# Exploring a minibinder for a PilZ domain

The surface covered by this minibinder belongs to a PilZ domain-containing protein from Pseudomonadota. It spans a helical face and a neighbouring loop, with hydrophobic side chains set among charged ones.

Target sequence: MGEEVFGDNGAAPAADPASADRRVRQRFVARRHGQICFWALTAGQRIALNDLSLEGFSAAFERPPQAEFEVVLQREGVPDEIGATAVVVNQVPGPTGPASGCRFVRLSQDNADRLQEWLVAHVIMSATVRITERDALLIVQGRSLV

Starting binder: MSKKKIIELADKLAKAKTREEMKKYRSQLVEIYKKAPNKDEVVKIIRDYQDEQGDNPLIPSLLVILRKLQ

Computed backbone of the complex, before any changes:
Amino acid sequence: MGEEVFGDNGAAPAADPASADRRVRQRFVARRHGQICFWALTAGQRIALNDLSLEGFSAAFERPPQAEFEVVLQREGVPDEIGATAVVVNQVPGPTGPASGCRFVRLSQDNADRLQEWLVAHVIMSATVRITERDALLIVQGRSLV
Amino acid sequence: MSKKKIIELADKLAKAKTREEMKKYRSQLVEIYKKAPNKDEVVKIIRDYQDEQGDNPLIPSLLVILRKLQ
Repeated sequence: MGEEVFGDNGAAPAADPASADRRVRQRFVARRHGQICFWALTAGQRIALNDLSLEGFSAAFERPPQAEFEVVLQREGVPDEIGATAVVVNQVPGPTGPASGCRFVRLSQDNADRLQEWLVAHVIMSATVRITERDALLIVQGRSLV
Repeated sequence: MSKKKIIELADKLAKAKTREEMKKYRSQLVEIYKKAPNKDEVVKIIRDYQDEQGDNPLIPSLLVILRKLQ
């Protein structure tokens, strides 16, 4: 099984198979047991994320950024932050209405590694059954366990 | 290095309030792991701590880091 690639386009994954490989990326709901787990700090605002992946996130910006923007990602209970540059690429559905789908355009390797650690831990903590770090890593990287 | 010390550092890591505390205790646990004659035992001790203590994101993140060192 190859990488499950869902592009940053918010279109339904199954509606356009050729485009689905490029537009849809595995994204992880940025909540656990109803609690927000991740935020973006940008332009002096702290905005809860709707979802997060290795390649981007979505959030309900009051005014979506129109160019590349600096973002600092934060995770509940973690005294660390991840800096990146992102761009809005589409509008996607969100729990409070339309949200901006964003893609990272610059993310250092060190920060990408830390983001992976955050997502793997999030997947482990969110799983209804115990899963290993290896299995969670495969999930975060978009690989199937089966 | 003893099981008691590993648990003490894991607890300090789990309770870290600053980036410096987090990096300090994580670094010490990574060094213990690297020098351990039985690396699986270190991982087991940390996993048992995680199972007993519940929801803390810093311990699963440590386990991810240790897996990269295998």

All structures and outcomes here are computational predictions, with no assay behind them. Each step makes substitutions in the 70-residue binder and compares the result with the parent sequence, the best design up to that point.

## Step 1: p.Arg26Tyr

Problem: What does an aromatic ring do at this site in helix 2?

Solution: The variant ranks about level with the parent sequence, which stays. Arg26's salt bridge to target Glu117 gives way to a glancing contact. Meanwhile, binder Ser61 gains hydrogen bonds to target Arg75 and Glu117, and binder Pro57 trades packing on Arg75 for a backbone hydrogen bond.

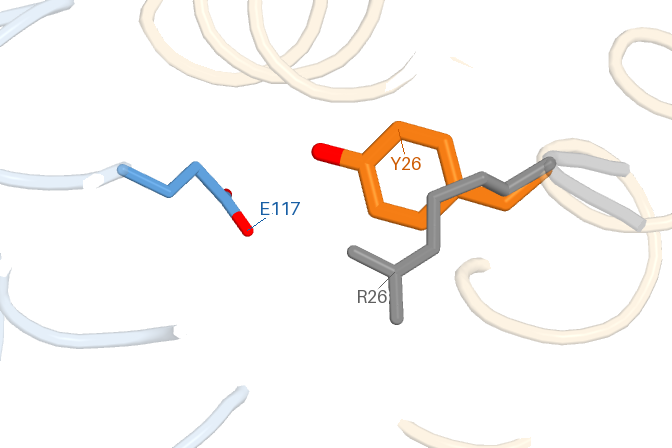
p.Arg26Tyr beside target Glu117, with the old side chain in gray, the new one in orange and the target in blue. In every panel, a dashed line is a polar contact in that particular model; only those that persist from model to model count as bonds in the text.

## Step 2: p.Arg26Asn

Problem: How about a small amide in the same place?

Solution: Again the ranking holds, and the substitution is dropped. Asn26 has no lasting hold on the target, and the same shifts occur at binder Pro57 and Ser61. The Arg26 salt bridge appears dispensable.

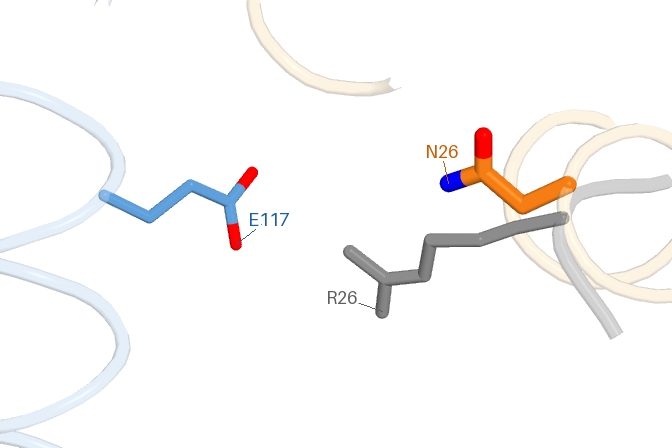
p.Arg26Asn with target Glu117.

## Step 3: p.Leu63Gly + p.Arg67Gly

Problem: What follows from removing two side chains from helix 4?

Solution: The pair scores below the parent sequence and is discarded. Both originals pack against target Glu133, and Arg67 also against target Arg134; the glycines keep almost none of this. Lost packing or a floppier helix could be responsible, and neither substitution can be singled out.

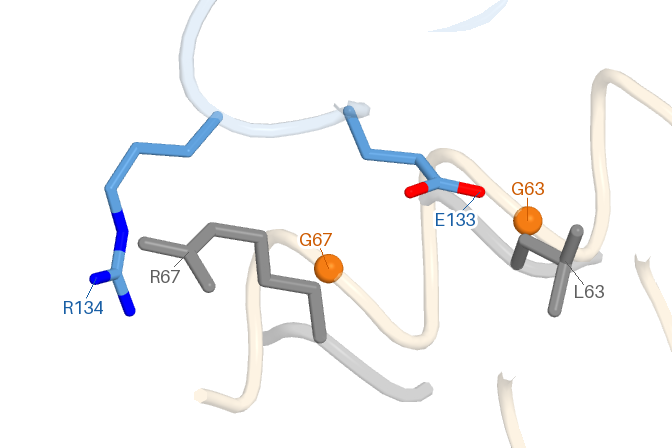
p.Leu63Gly + p.Arg67Gly with target Glu133 and Arg134.

## Step 4: p.Lys17Arg + p.Leu63Glu

Problem: How does a loop arginine combine with an acid in helix 4?

Solution: This variant ranks far worse and is rejected. Lys17 only grazes target Pro79 in the parent sequence, while Leu63 rests on target Glu133; afterwards, the binder cannot be placed reliably. Charging a hydrophobic position is the more drastic change, but the two are not tested separately.

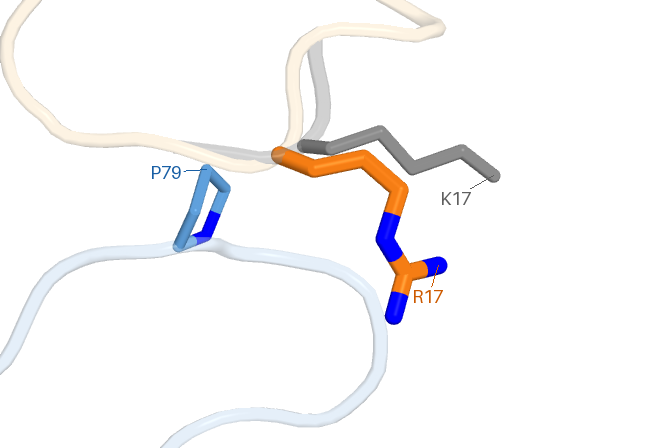
p.Lys17Arg near target Pro79, overlaid on the parent sequence's pose.

## Step 5: p.Leu58Asn

Problem: What happens when this helix 4 leucine turns polar?

Solution: The design is predicted to bind far more weakly, so leucine stays. Leu58 lies against target Val78 and Pro79, whereas the asparagine variant has no dependable docking position. That nonpolar stretch of target loop probably needs a hydrophobic partner.

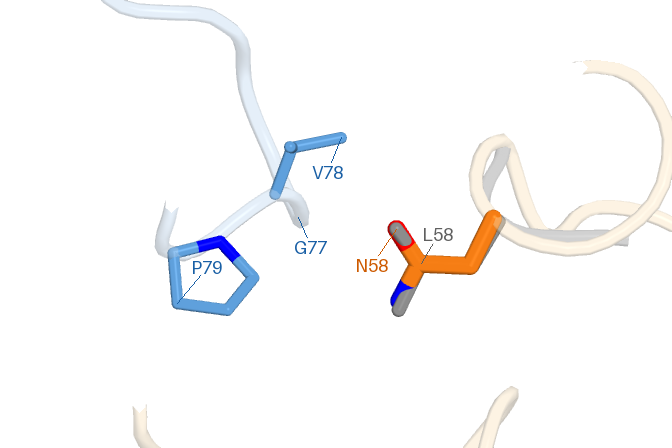
p.Leu58Asn with target Gly77, Val78 and Pro79.

## Step 6: p.Arg19Ser

Problem: How does serine compare with arginine in helix 2?

Solution: They score about alike, and the parent sequence stands. Arg19 forms a backbone hydrogen bond with target Pro79 and a salt bridge with target Asp80, but sits near the like-charged target Arg114. Ser19 simply hydrogen-bonds to Asp80, so lost attraction and relieved repulsion may cancel.

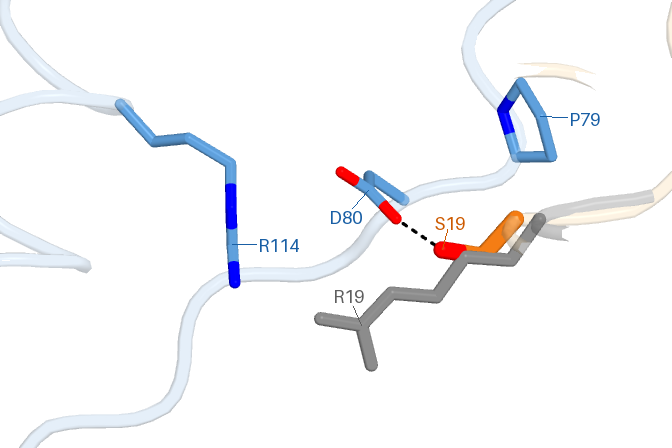
p.Arg19Ser with target Pro79, Asp80 and Arg114.

## Step 7: p.Lys17Pro

Problem: What does proline do in the loop before helix 2?

Solution: The ranking hardly moves, and lysine is retained. Either residue merely brushes target Pro79. Elsewhere, binder Ser61 gains a hydrogen bond to the backbone of target Glu117, while binder Arg67 stops packing on target Glu133.

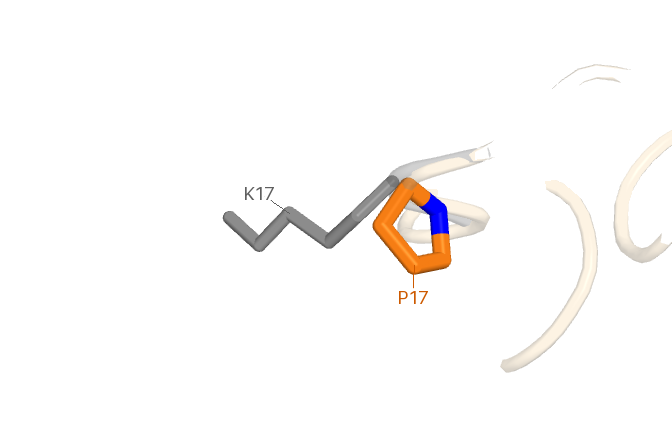
p.Lys17Pro, with no target residue near enough to draw.

## Step 8: p.Met1Pro

Problem: What comes of changing the binder's first residue?

Solution: The variant outperforms the parent sequence in silico by a wide margin and replaces it. Neither Met1 nor Pro1 steadily touches the target. Binder Ser61 now hydrogen-bonds to target Arg75 and Glu117, but those bonds brought no gain in steps 1 and 2, so the contacts leave this result unexplained.

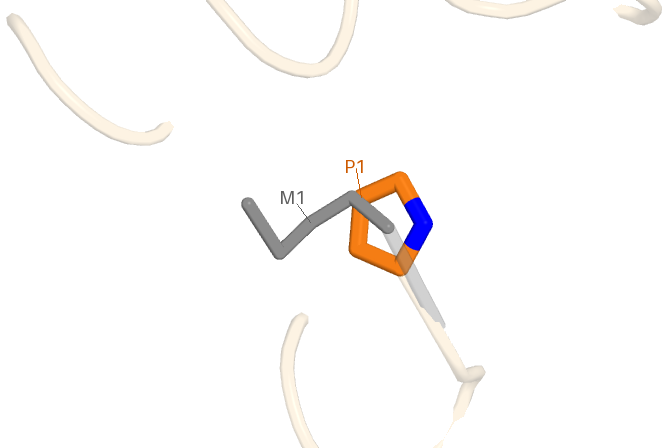
p.Met1Pro, with no target residue within drawing range.

## Step 9: p.Arg47Gln

Problem: How does a neutral amide fare in helix 3?

Solution: It ranks far lower and is not kept. Arg47 forms a salt bridge with target Glu133, despite the nearby positive charge of target Arg130. Gln47 scarcely reaches either, and binder Ser61 loses its hydrogen bonds. The bridge may help hold the whole binder in position.

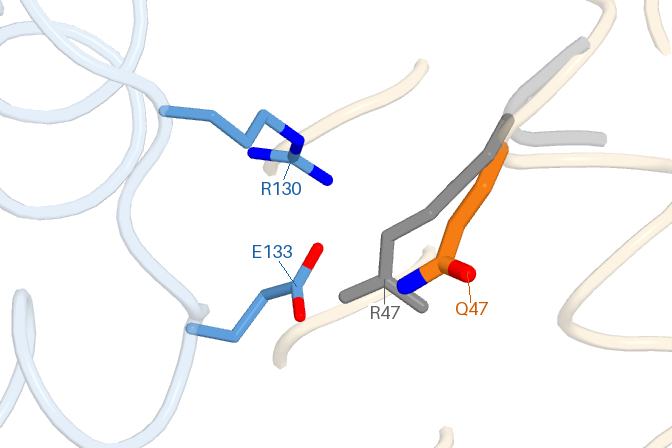
p.Arg47Gln with target Arg130 and Glu133.

## Step 10: p.Gln50Arg + p.Asn56Asp

Problem: What do opposite charges in helix 3 and the following loop do?

Solution: Together they score above the parent sequence, and both are carried forward. Arg50 lightly touches target Ile124, where Gln50 has no stable contact, and Asp56 skims target Met125 just as Asn56 does. Such faint contacts neither explain the gain nor show which substitution earns it.

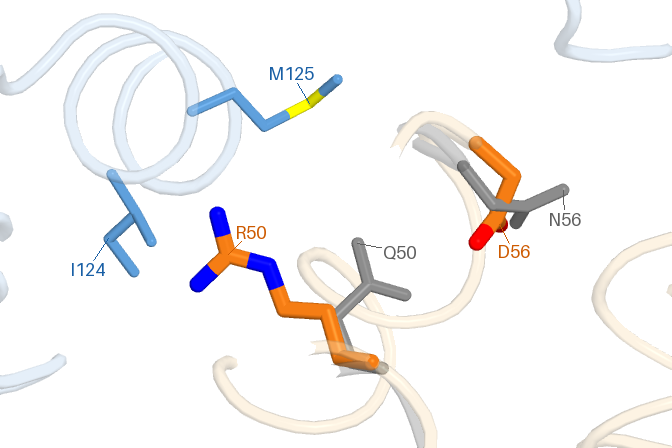
p.Gln50Arg + p.Asn56Asp with target Ile124 and Met125.

## Step 11: p.Leu63Arg

Problem: What about a positive charge at position 63?

Solution: The variant underperforms badly in silico and is set aside. Leu63 packs on target Glu133, which might seem an inviting partner for arginine, yet no trustworthy binding arrangement emerges. Taken with the glycine and glutamate variants, this suggests that the position suits hydrophobic bulk.

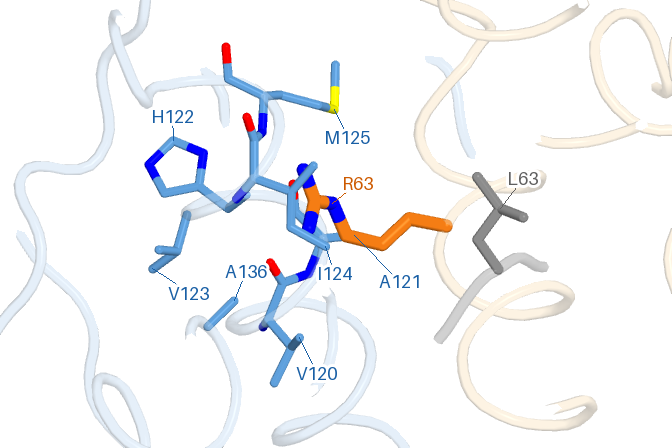
p.Leu63Arg overlaid on the parent sequence's pose, near target residues including Val120, Ile124 and Met125.

## Step 12: p.Ile65Arg

Problem: How does arginine fare two residues further along helix 4?

Solution: It is predicted to bind more weakly, so isoleucine remains. Ile65's packing on target Glu117 becomes a salt bridge, but binder Ser61 loses its hydrogen bond to that glutamate, and binder Pro57 its backbone bond to target Arg75. The new bridge seems to cost more than it adds.

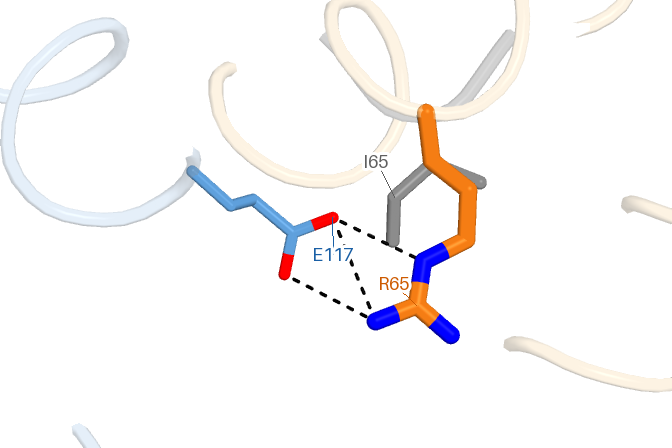
p.Ile65Arg with target Glu117.

## Step 13: p.Lys17Trp + p.Arg47Lys

Problem: What results from a loop tryptophan plus a lysine in helix 3?

Solution: The combination ranks much worse and is abandoned. Lys17's slight contact with target Pro79 and Arg47's salt bridge to target Glu133 give way to an uncertain placement of the whole binder. Lysine keeps the charge but lacks arginine's reach and forked hydrogen bonding, which may matter, though tryptophan could also be responsible.

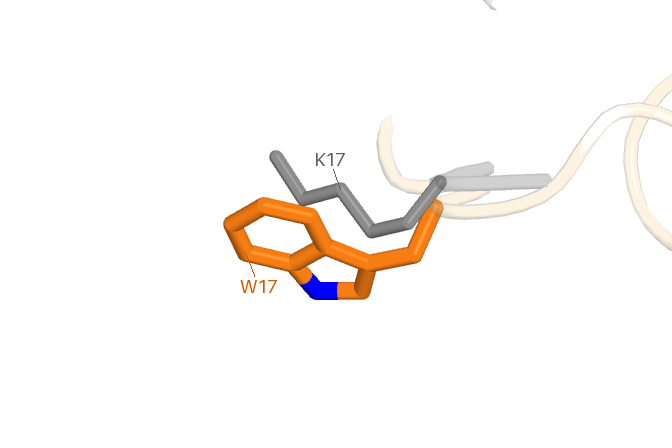
p.Lys17Trp overlaid on the parent sequence's pose, with no target residue close enough to show.

## Step 14: p.Pro60Val

Problem: How does valine compare with proline in helix 4?

Solution: The variant is predicted to bind more tightly and becomes the parent sequence. Val60 keeps proline's packing on target Ala121 and Met125 and adds target Ile124. Binder Asp55 also settles against Met125, while binder Leu63 stops packing on target Glu133. The branched side chain probably fills this hydrophobic patch more fully.

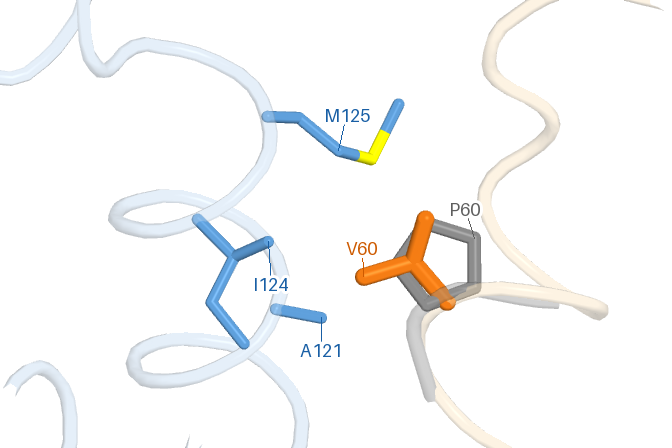
p.Pro60Val with target Ala121, Ile124 and Met125.

## Step 15: p.Arg19Asn + p.Lys68Asn

Problem: What happens when positive charges in helices 2 and 4 become amides?

Solution: The design scores on a par with the parent sequence and is not adopted. Asn19 gives up arginine's bonds to target Pro79 and Asp80, only grazing them, and Asn68 loses lysine's faint contact with target Asp113. As in step 6, Arg19 looks replaceable.

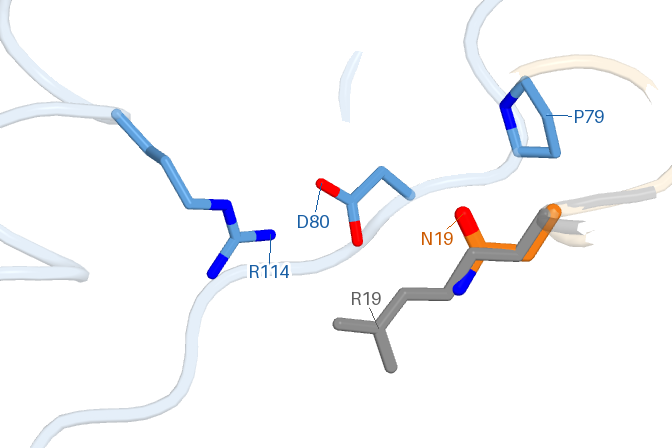
p.Arg19Asn with target Pro79, Asp80 and Arg114.

## Step 16: p.Asp51Ser + p.Pro57Ile

Problem: How do serine in helix 3 and isoleucine in helix 4 fare together?

Solution: They score far below the parent sequence, and neither is kept. Ser51 loses Asp51's salt bridge to target Arg130. Ile57 still packs on target Gly77, Val78 and Met125, but meets target Arg75 without proline's backbone hydrogen bond, and binder Ser61 loses both its hydrogen bonds. Either substitution could drive the decline.

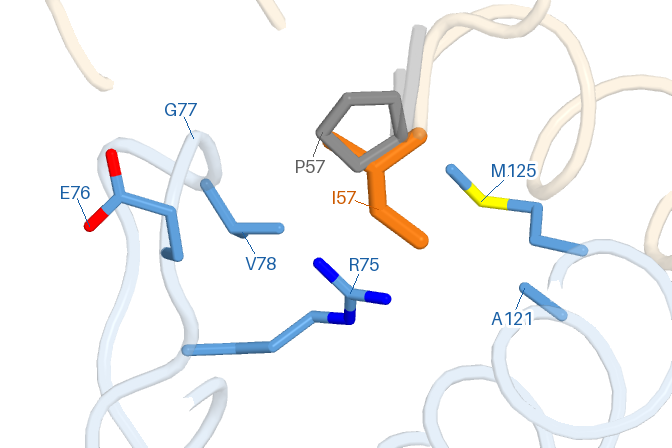
p.Pro57Ile among target residues including Arg75, Gly77, Val78 and Met125.

## The final design

The best design carries p.Met1Pro + p.Gln50Arg + p.Asn56Asp + p.Pro60Val. It ranks far higher than the starting binder, and its interface is predicted with confidence.

Final binder: PSKKKIIELADKLAKAKTREEMKKYRSQLVEIYKKAPNKDEVVKIIRDYRDEQGDDPLIVSLLVILRKLQ

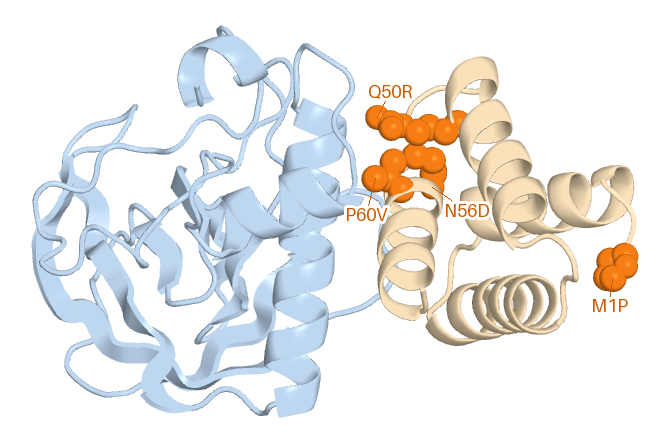
The final complex, with the target in pale blue, the binder in pale orange and side chains that differ from the start as orange spheres.

## What this target wants

The predictions favor a largely hydrophobic face on binder helix 4: Leu58 against target Val78 and Pro79, and Val60 against target Ala121, Ile124 and Met125. Binder Pro57, Val64 and Ile65 extend that face, and the small, polar Ser61 hydrogen-bonds to target Arg75 and Glu117.

Around it, the predictions favor arginine at binder position 47, paired with target Glu133. Binder Asp51 and Asp55 also pair with target Arg130 and Arg32, although neither is tested alone. The salt bridges from binder positions 19 and 26 appear optional. Pro1 and the Arg50 and Asp56 pair are favored for reasons the contacts do not reveal.

The changes to avoid, on these predictions, are a polar residue at binder position 58, a charge at 63, arginine at 65, glycines at 63 and 67 together, and loss of Arg47.